# A nanobody against a YbgC/FadM family thioesterase

The starting design was a nanobody (VHH) with no reliably predicted position on its target, a YbgC/FadM family acyl-CoA thioesterase from Eubacteriales. All structures and outcomes here were computed rather than measured, and real binding may differ.

Target: MEIKPYLRRPQFYETDGMSIIWHGNYVRWMEEARTDFMDQLGFPYSRAVEAGIDFALTDISCKYRAMTRFGEELAITVFIRRLSPAKLELGYEMREASTGELKAEGTSGHFFYDRAKGRPVALKKALPEVYRLLEALTTPD

Starting design: QLQLVESGGGLVQAGGSMRLSCAASRNIVNYDMGWHRQAPGKQRELVAKIFSNVTVYADSVKGRFTISRDNTKNTVYLQMNSLKVEDTAVYYCAARSRRTKRDYWGQGTQVTVSS

Predicted structure:
């Protein structure tokens, strides 16, 4: 299975009028891309809610490489940096879609939380099919 | 380690078409793939790149060249139409791992366009 990039066109309200995208928007865009990533896997967050398992965020980072301007379109690629039975680390590359210019890159760390039990759980035990899908995307280089 | 082998190059008349192939030694799903070229005495330049389903082209080849890939065959293609003498170059397949940021290059295949 191939995960397609999340395509995102910055909106006018995401700038300070007519210029550079404010840096905090990249974090929101990473969340949007992560949601799209899970949708493409066939496990949208609505199914996680039904299963009572939260994908909790432990950390998020963004490194800014070039300015993004109103009128550009971003292609945001999500990939797995690390996967273990209980933790997931995602990577993000945010490139201008027509030129491929790298605008930003980021990471996010996650663990899994069982709402009914009120405690962390290993994804491999709680949702073994989802773990298998993620594991297939981490095939070694 | 990832190995890339180009094929399909050769001599073609201006206005003609040619398809290059790049066979990868393993699964390319998590790589950004591309084609670069180097004409004699020139610096190597990007021709086309594909990351997932998004494609990017140099201005000089837009509308004439198409990059595609077949993940089931671990192969990337460059379809070159309406070839010009200035397209003459050694064409290199390139890959970049999204996880490690490491770059891999093929040995190159010569494309010669005669008038």
């Amino acid at each position: 299975m191939e995960i397609k990039p999340y395509l995102r066109r910055p909106q006018f309200y995401e700038t300070d009028g007519m210029s550079i995208i404010w840096h905090g928007n990249y974090v929101r865009w990473m969340e949007e891309a992560r949601t799209d990533f899970m949708d493409q896997l066939g496990f949208p967050y609505s199914r996680a809610v039904e299963a009572g398992i939260d994908f909790a965020l432990t950390d998020i980072s963004c490194k800014y490489r070039a300015m993004t301007r109103f009128g550009e379109e971003l292609a945001i690629t999500v990939f797995i940096r690390r996967l273990s039975p209980a933790k997931l680390e995602l990577g993000y590359e945010m490139r201008e879609a027509s030129t491929g210019e790298l605008k930003a890159e980021g990471t996010s760390g996650h663990f899994f939380y069982d709402r009914a039990k009120g405690r962390p759980v290993a994804l491999k035990k709680a949702l073994p099919e989802v773990y298998r899908l993620l594991e297939a995307l981490t095939t070694p280089d | 380690q990832l190995q890339l082998v180009e094929s399909g190059g050769g001599l073609v008349q201006a206005g003609g078409s040619m398809r290059l192939s790049c066979a990868a030694s393993r699964n390319i799903v998590n790589y950004d793939m591309g084609w670069h070229r180097q004409a004699p005495g020139k610096q190597r330049e990007l021709v086309a790149k594909i990351f997932s389903n998004v494609t990017v082209y140099a201005d000089s080849v837009k509308g004439r060249f198409t990059i595609s890939r077949d993940n089931t065959k671990n192969t990337v293609y460059l379809q070159m139409n309406s070839l010009k003498v200035e397209d003459t170059a050694v064409y290199y397949c390139a890959a970049r791992s999204r996880r490690t940021k490491r770059d891999y290059w093929g040995q190159g295949t010569q494309v010669t366009v005669s008038s």

Numbering is sequential along each chain, not by an antibody scheme. Residues belong to the binder unless assigned to the target.

## CDR3 at the target's tail and strands

Trial 1 made S97N in CDR3, where the serine had no assignable contacts. The variant outperformed the start in silico and became the current lead. N97 hydrogen-bonded to the backbone of target P140, suggesting that the longer side chain could reach the C-terminal tail.

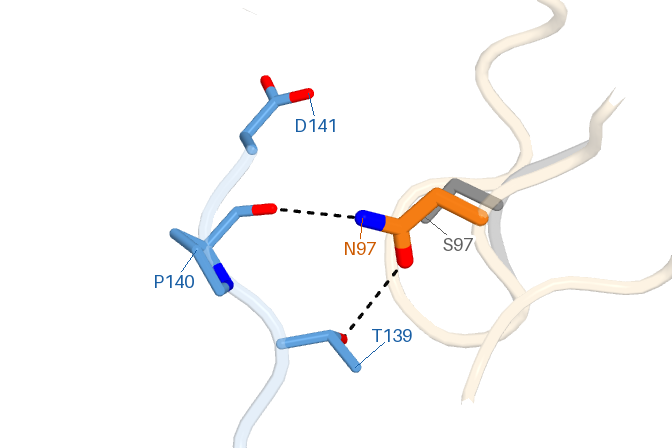
S97N near target T139, P140 and D141, with the old side chain gray, the new one orange and target residues blue. These views use one predicted model apiece and draw its polar contacts as dashes; some don't hold up in repeat predictions, and the text doesn't count them.

Trial 2 introduced R96K+R98P. R96 had been near the like-charged target R95, while R98 lay against target T77 and F79. Predicted affinity increased, and both mutations were kept. K96 had no steady partner, and P98 still touched target F79. In CDR1, Y31 gained a backbone hydrogen bond to target P140, and D32 a salt bridge to target R95. Proline may have stiffened CDR3 into a useful shape.

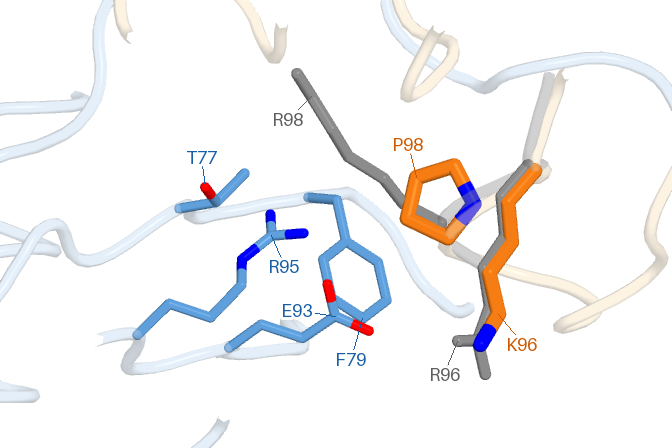
R96K+R98P with target T77, F79, E93 and R95.

Trial 3 reverted the unpartnered lysine with K96R. This was superior by the score and was carried forward. Though near target R95 again, arginine now formed a salt bridge with target E93, which probably outweighed the repulsion. The result also pointed to R98P as the source of the previous gain.

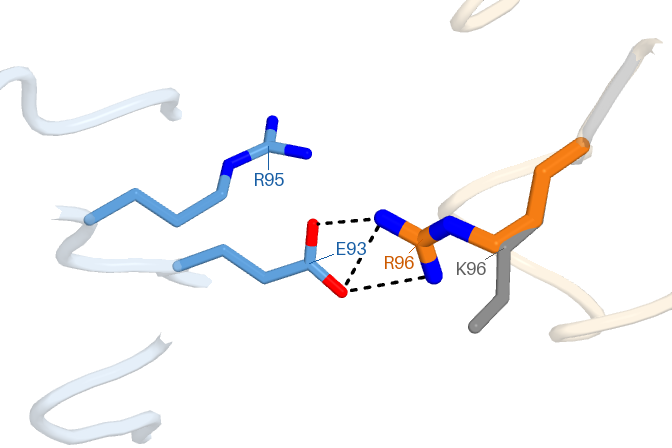
K96R beside target E93 and R95.

## The surface around target E93 and R95

Trial 4 tested F51R+Y104N. F51 in CDR2 had rested against target P5, A75 and R95, and Y104 in CDR3 had hydrogen-bonded to target D141. The pair was computed to be strongly unfavorable, and no dependable pose remained. A positive charge may be unwelcome in this partly nonpolar patch beside target R95, though either mutation could be responsible.

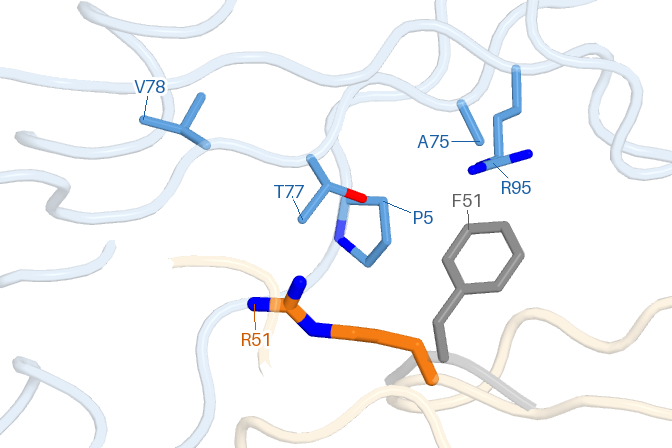
F51R among target P5, A75, T77 and R95.

Trial 5, R96Y, replaced the arginine paired with target E93. Predicted affinity decreased sharply. Tyrosine still hydrogen-bonded to that glutamate, so its bulky ring may have mattered more than the lost charge.

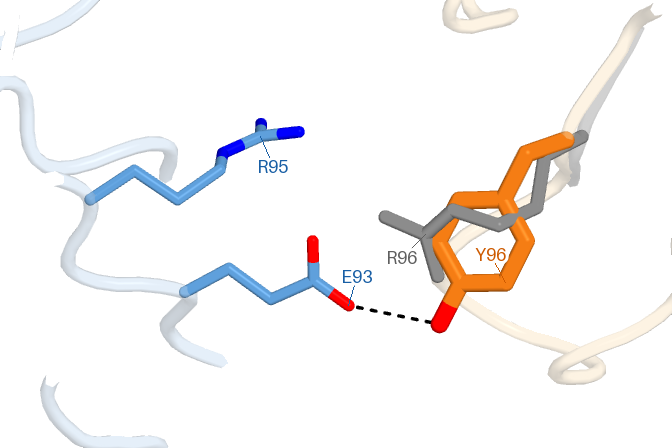
R96Y beside target E93 and R95.

Trial 6 made D32E, lengthening an acid that bridged to target R95 while lying near target E93. It underperformed the current lead in silico. E32 held no steady contact, and CDR1 rearranged: R26 and N30 gained hydrogen bonds to target backbone, but N30 and Y31 left target T139, and Y31 lost its bond to target P140. The salt bridge apparently suited the shorter aspartate.

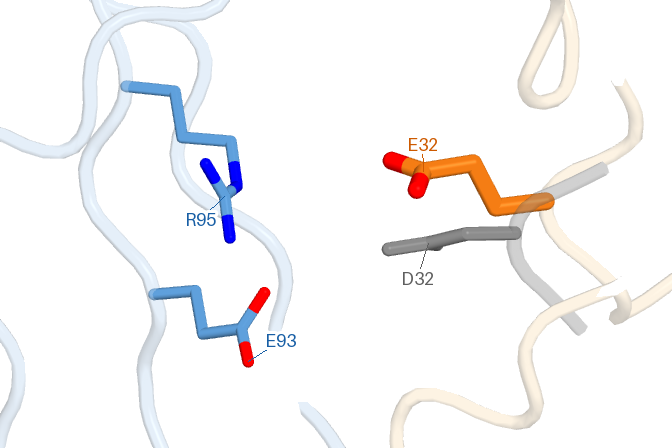
D32E near target E93 and R95.

Trial 7, K101Y, changed a CDR3 lysine that formed salt bridges with target E93 and E105. The variant was far inferior by the score and could not be placed reliably. A neutral ring presumably could not replace a positive charge between two acids.

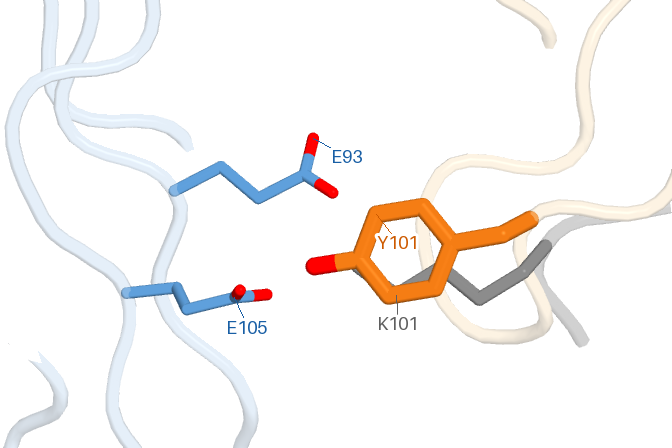
K101Y overlaid on the earlier design's pose, with target E93 and E105.

## The target's two termini and nearby contacts

Trial 8 made V29I in CDR1, where valine touched target E2. Predicted affinity was essentially unchanged, and the current lead stayed. Isoleucine also reached target M1, but contact with a chain end probably added little.

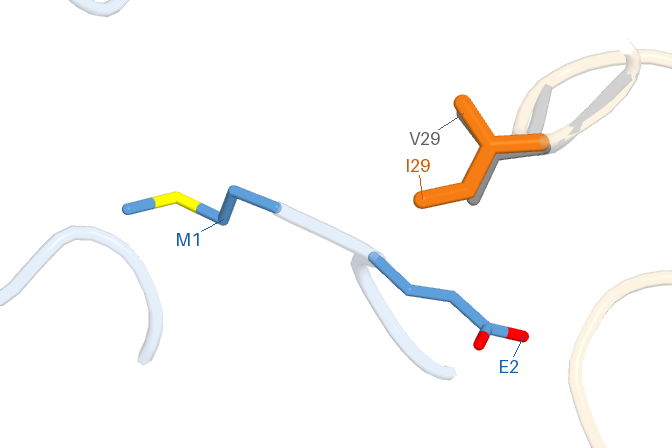
V29I beside target M1 and E2.

Trial 9 tested R99M in CDR3. The arginine had lain along target F79, I80, R81 and T138 and hydrogen-bonded to the backbone of target T139. The mutation was computed to be highly unfavorable, leaving the pose uncertain. Methionine is also long, but it lacks the hydrogen-bond donors that likely tied this loop to the tail.

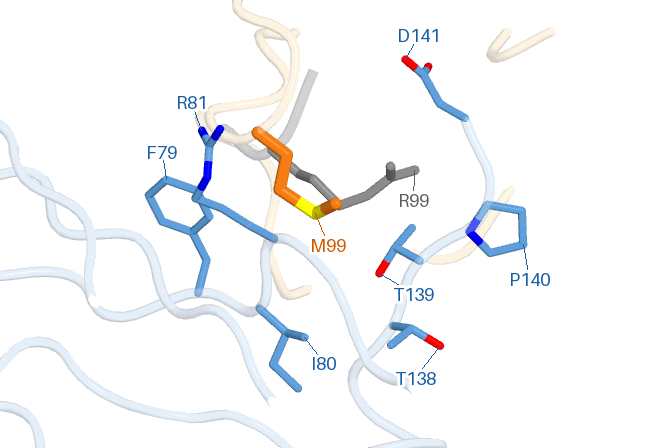
R99M with target F79 to R81 and T138 to D141.

Trial 10, N53V, altered a CDR2 residue resting against target K4. It underperformed badly in silico, with no trustworthy placement. A branched, nonpolar side chain may have strained the turn, although the contacts alone did not explain so large a loss.

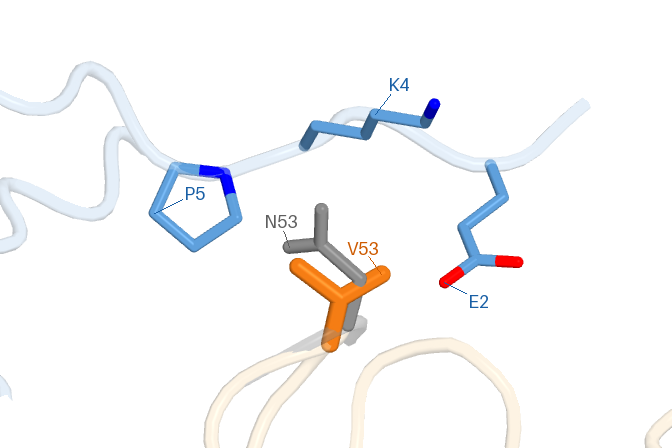
N53V near target E2, K4 and P5.

Trial 11 combined Y31R+S52V+V54F. Y31 had contacted target T139 and P140, S52 had hydrogen-bonded to target E2 and the backbone of target I3, and both S52 and V54 had touched target P5. Predicted affinity decreased steeply. R31 preserved the tyrosine's contacts, but V52 merely touched target E2, and F54 lay on target A97. F51 left target P5, N30 left target T139, and the D32 salt bridge broke. Added bulk in CDR2 plausibly displaced the binder, though no mutation was isolated.

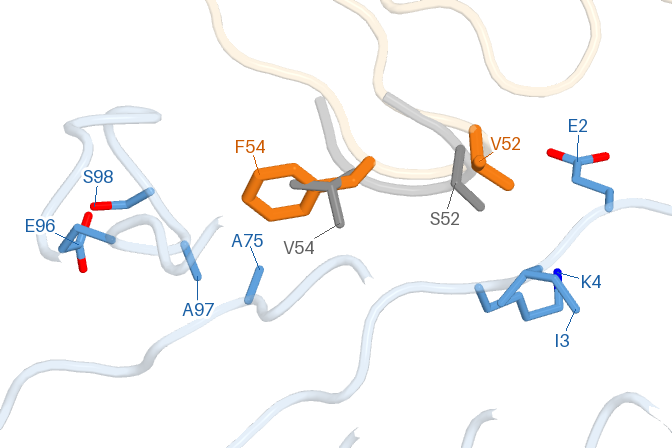
S52V+V54F with target E2, I3, K4, A75 and A97.

Trial 12 made Y31R+R96S, changing the tyrosine at target T139 and P140 and the arginine bridged to target E93. The pair was about level by the score and was not adopted. R31 again kept the tail contacts, S96 had no steady partner, and N30 moved from target T139 to backbone hydrogen bonds with target M1 and I3. The salt bridge at position 96 thus seemed dispensable here, perhaps because the new bonds compensated.

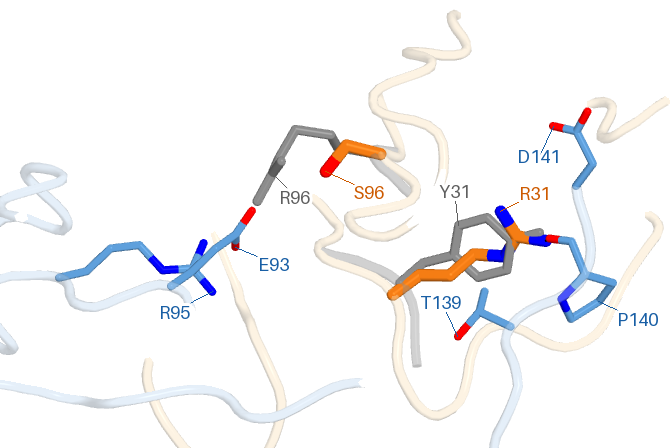
Y31R+R96S with target E93, R95 and T139 to D141.

Trial 13, N97S, reverted the asparagine that touched target T139 and bonded to the backbone of target P140. It was computed to be unfavorable. Serine made no lasting contact, and R26, N30 and Y31 each lost an interaction with the tail. As in trial 1, serine appeared too short.

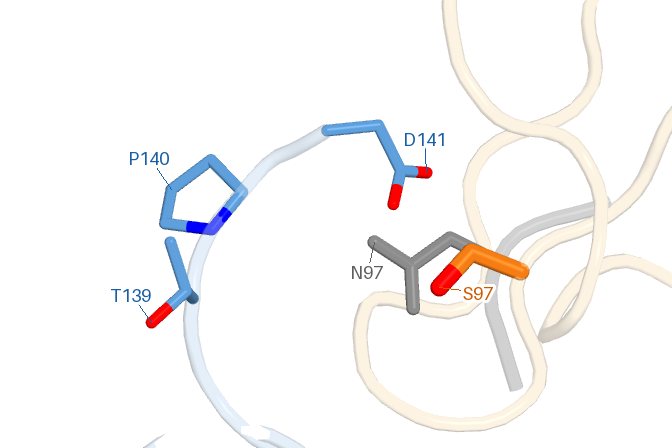
N97S near target T139, P140 and D141.

Trial 14 introduced V29I+S52G+N97L. V29 had touched target E2, S52 had engaged target E2, I3 and P5, and N97 had contacted target T139 and P140. The variant outperformed the current lead in silico and replaced it. I29 reached target M1 and E2, G52 only grazed target E2 and P5, and L97 lay against target T139. V54 gained contact with target A97, and N30 now hydrogen-bonded to target T139, while R26 and Y31 lost their bonds to the tail's backbone.

Since V29I alone had been neutral, the gain probably involved the other mutations. Glycine may have let CDR2 settle differently, and leucine may have supplied the reach that serine lacked.

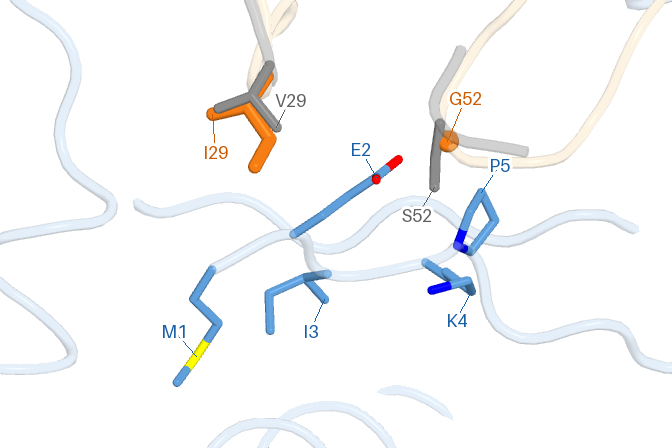
V29I+S52G along target M1 to P5.

## CDR1 and CDR2 around target P5 and R95

Trial 15 tested R26V+F51D+V54Y. R26 had touched target P140, F51 had covered target P5, A75 and R95, and V54 had met target P5 and A97. The combination was markedly inferior by the score and gave no credible pose. As in trial 4, a charge had replaced the ring at position 51, a plausible but unisolated cause.

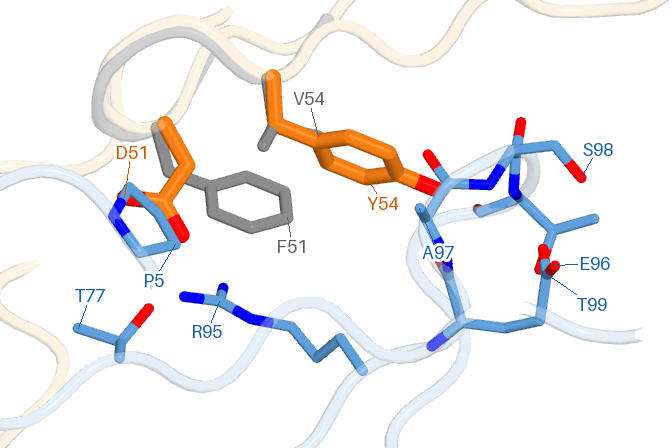
F51D+V54Y overlaid on the earlier design's pose, with target P5, T77 and R95 to T99.

Trial 16 made D32Y+G52V+V54E. D32 had paired with target R95, G52 had skimmed target E2 and P5, and V54 had rested on target P5 and A97. Predicted affinity decreased greatly, and the binder's position became unclear. Removing the salt bridge, crowding position 52 and putting a charge on a nonpolar contact could each have contributed.

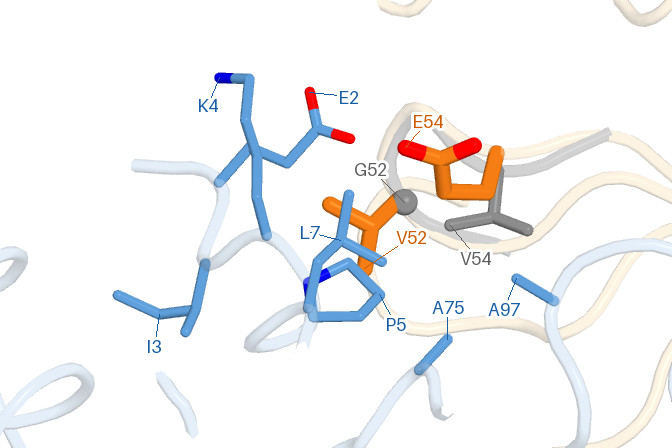
G52V+V54E overlaid on the earlier design's pose, with target E2 to P5, A75 and A97.

## The whole interface

The best design came from trial 14 and carried V29I+S52G+S97L+R98P relative to the start. It was far superior to the start by the score, and its interface was confidently predicted.

Final design: QLQLVESGGGLVQAGGSMRLSCAASRNIINYDMGWHRQAPGKQRELVAKIFGNVTVYADSVKGRFTISRDNTKNTVYLQMNSLKVEDTAVYYCAARLPRTKRDYWGQGTQVTVSS

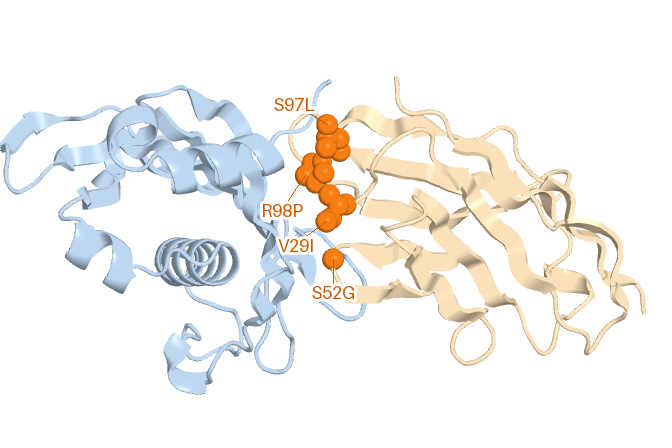
The final complex, with the target pale blue, the binder pale orange and side chains that differ from the start as orange spheres.

The predictions favored a binder that matched the charges on the target's strands while touching both termini. Single mutations supported lysine at 101 for target E93 and E105, a short acid at 32 for target R95, arginine at 99 between target F79 and the tail, and asparagine at 53 beside target K4. At 96, arginine facing target E93 was preferred to lysine or tyrosine, although serine was tolerated alongside Y31R.

Evidence drawn largely from combined mutations favored proline at 98 on target F79, a side chain at 97 long enough to reach target T139, and a compact CDR2 with glycine at 52 and nonpolar F51 and V54 over target P5. Positions 29 and 31 appeared more permissive. The modelled results argued against tyrosine at 96 or 101, a longer acid at 32, methionine at 99 and valine at 53, and less directly against charge at 51 or 54 and added bulk at 52 or 54.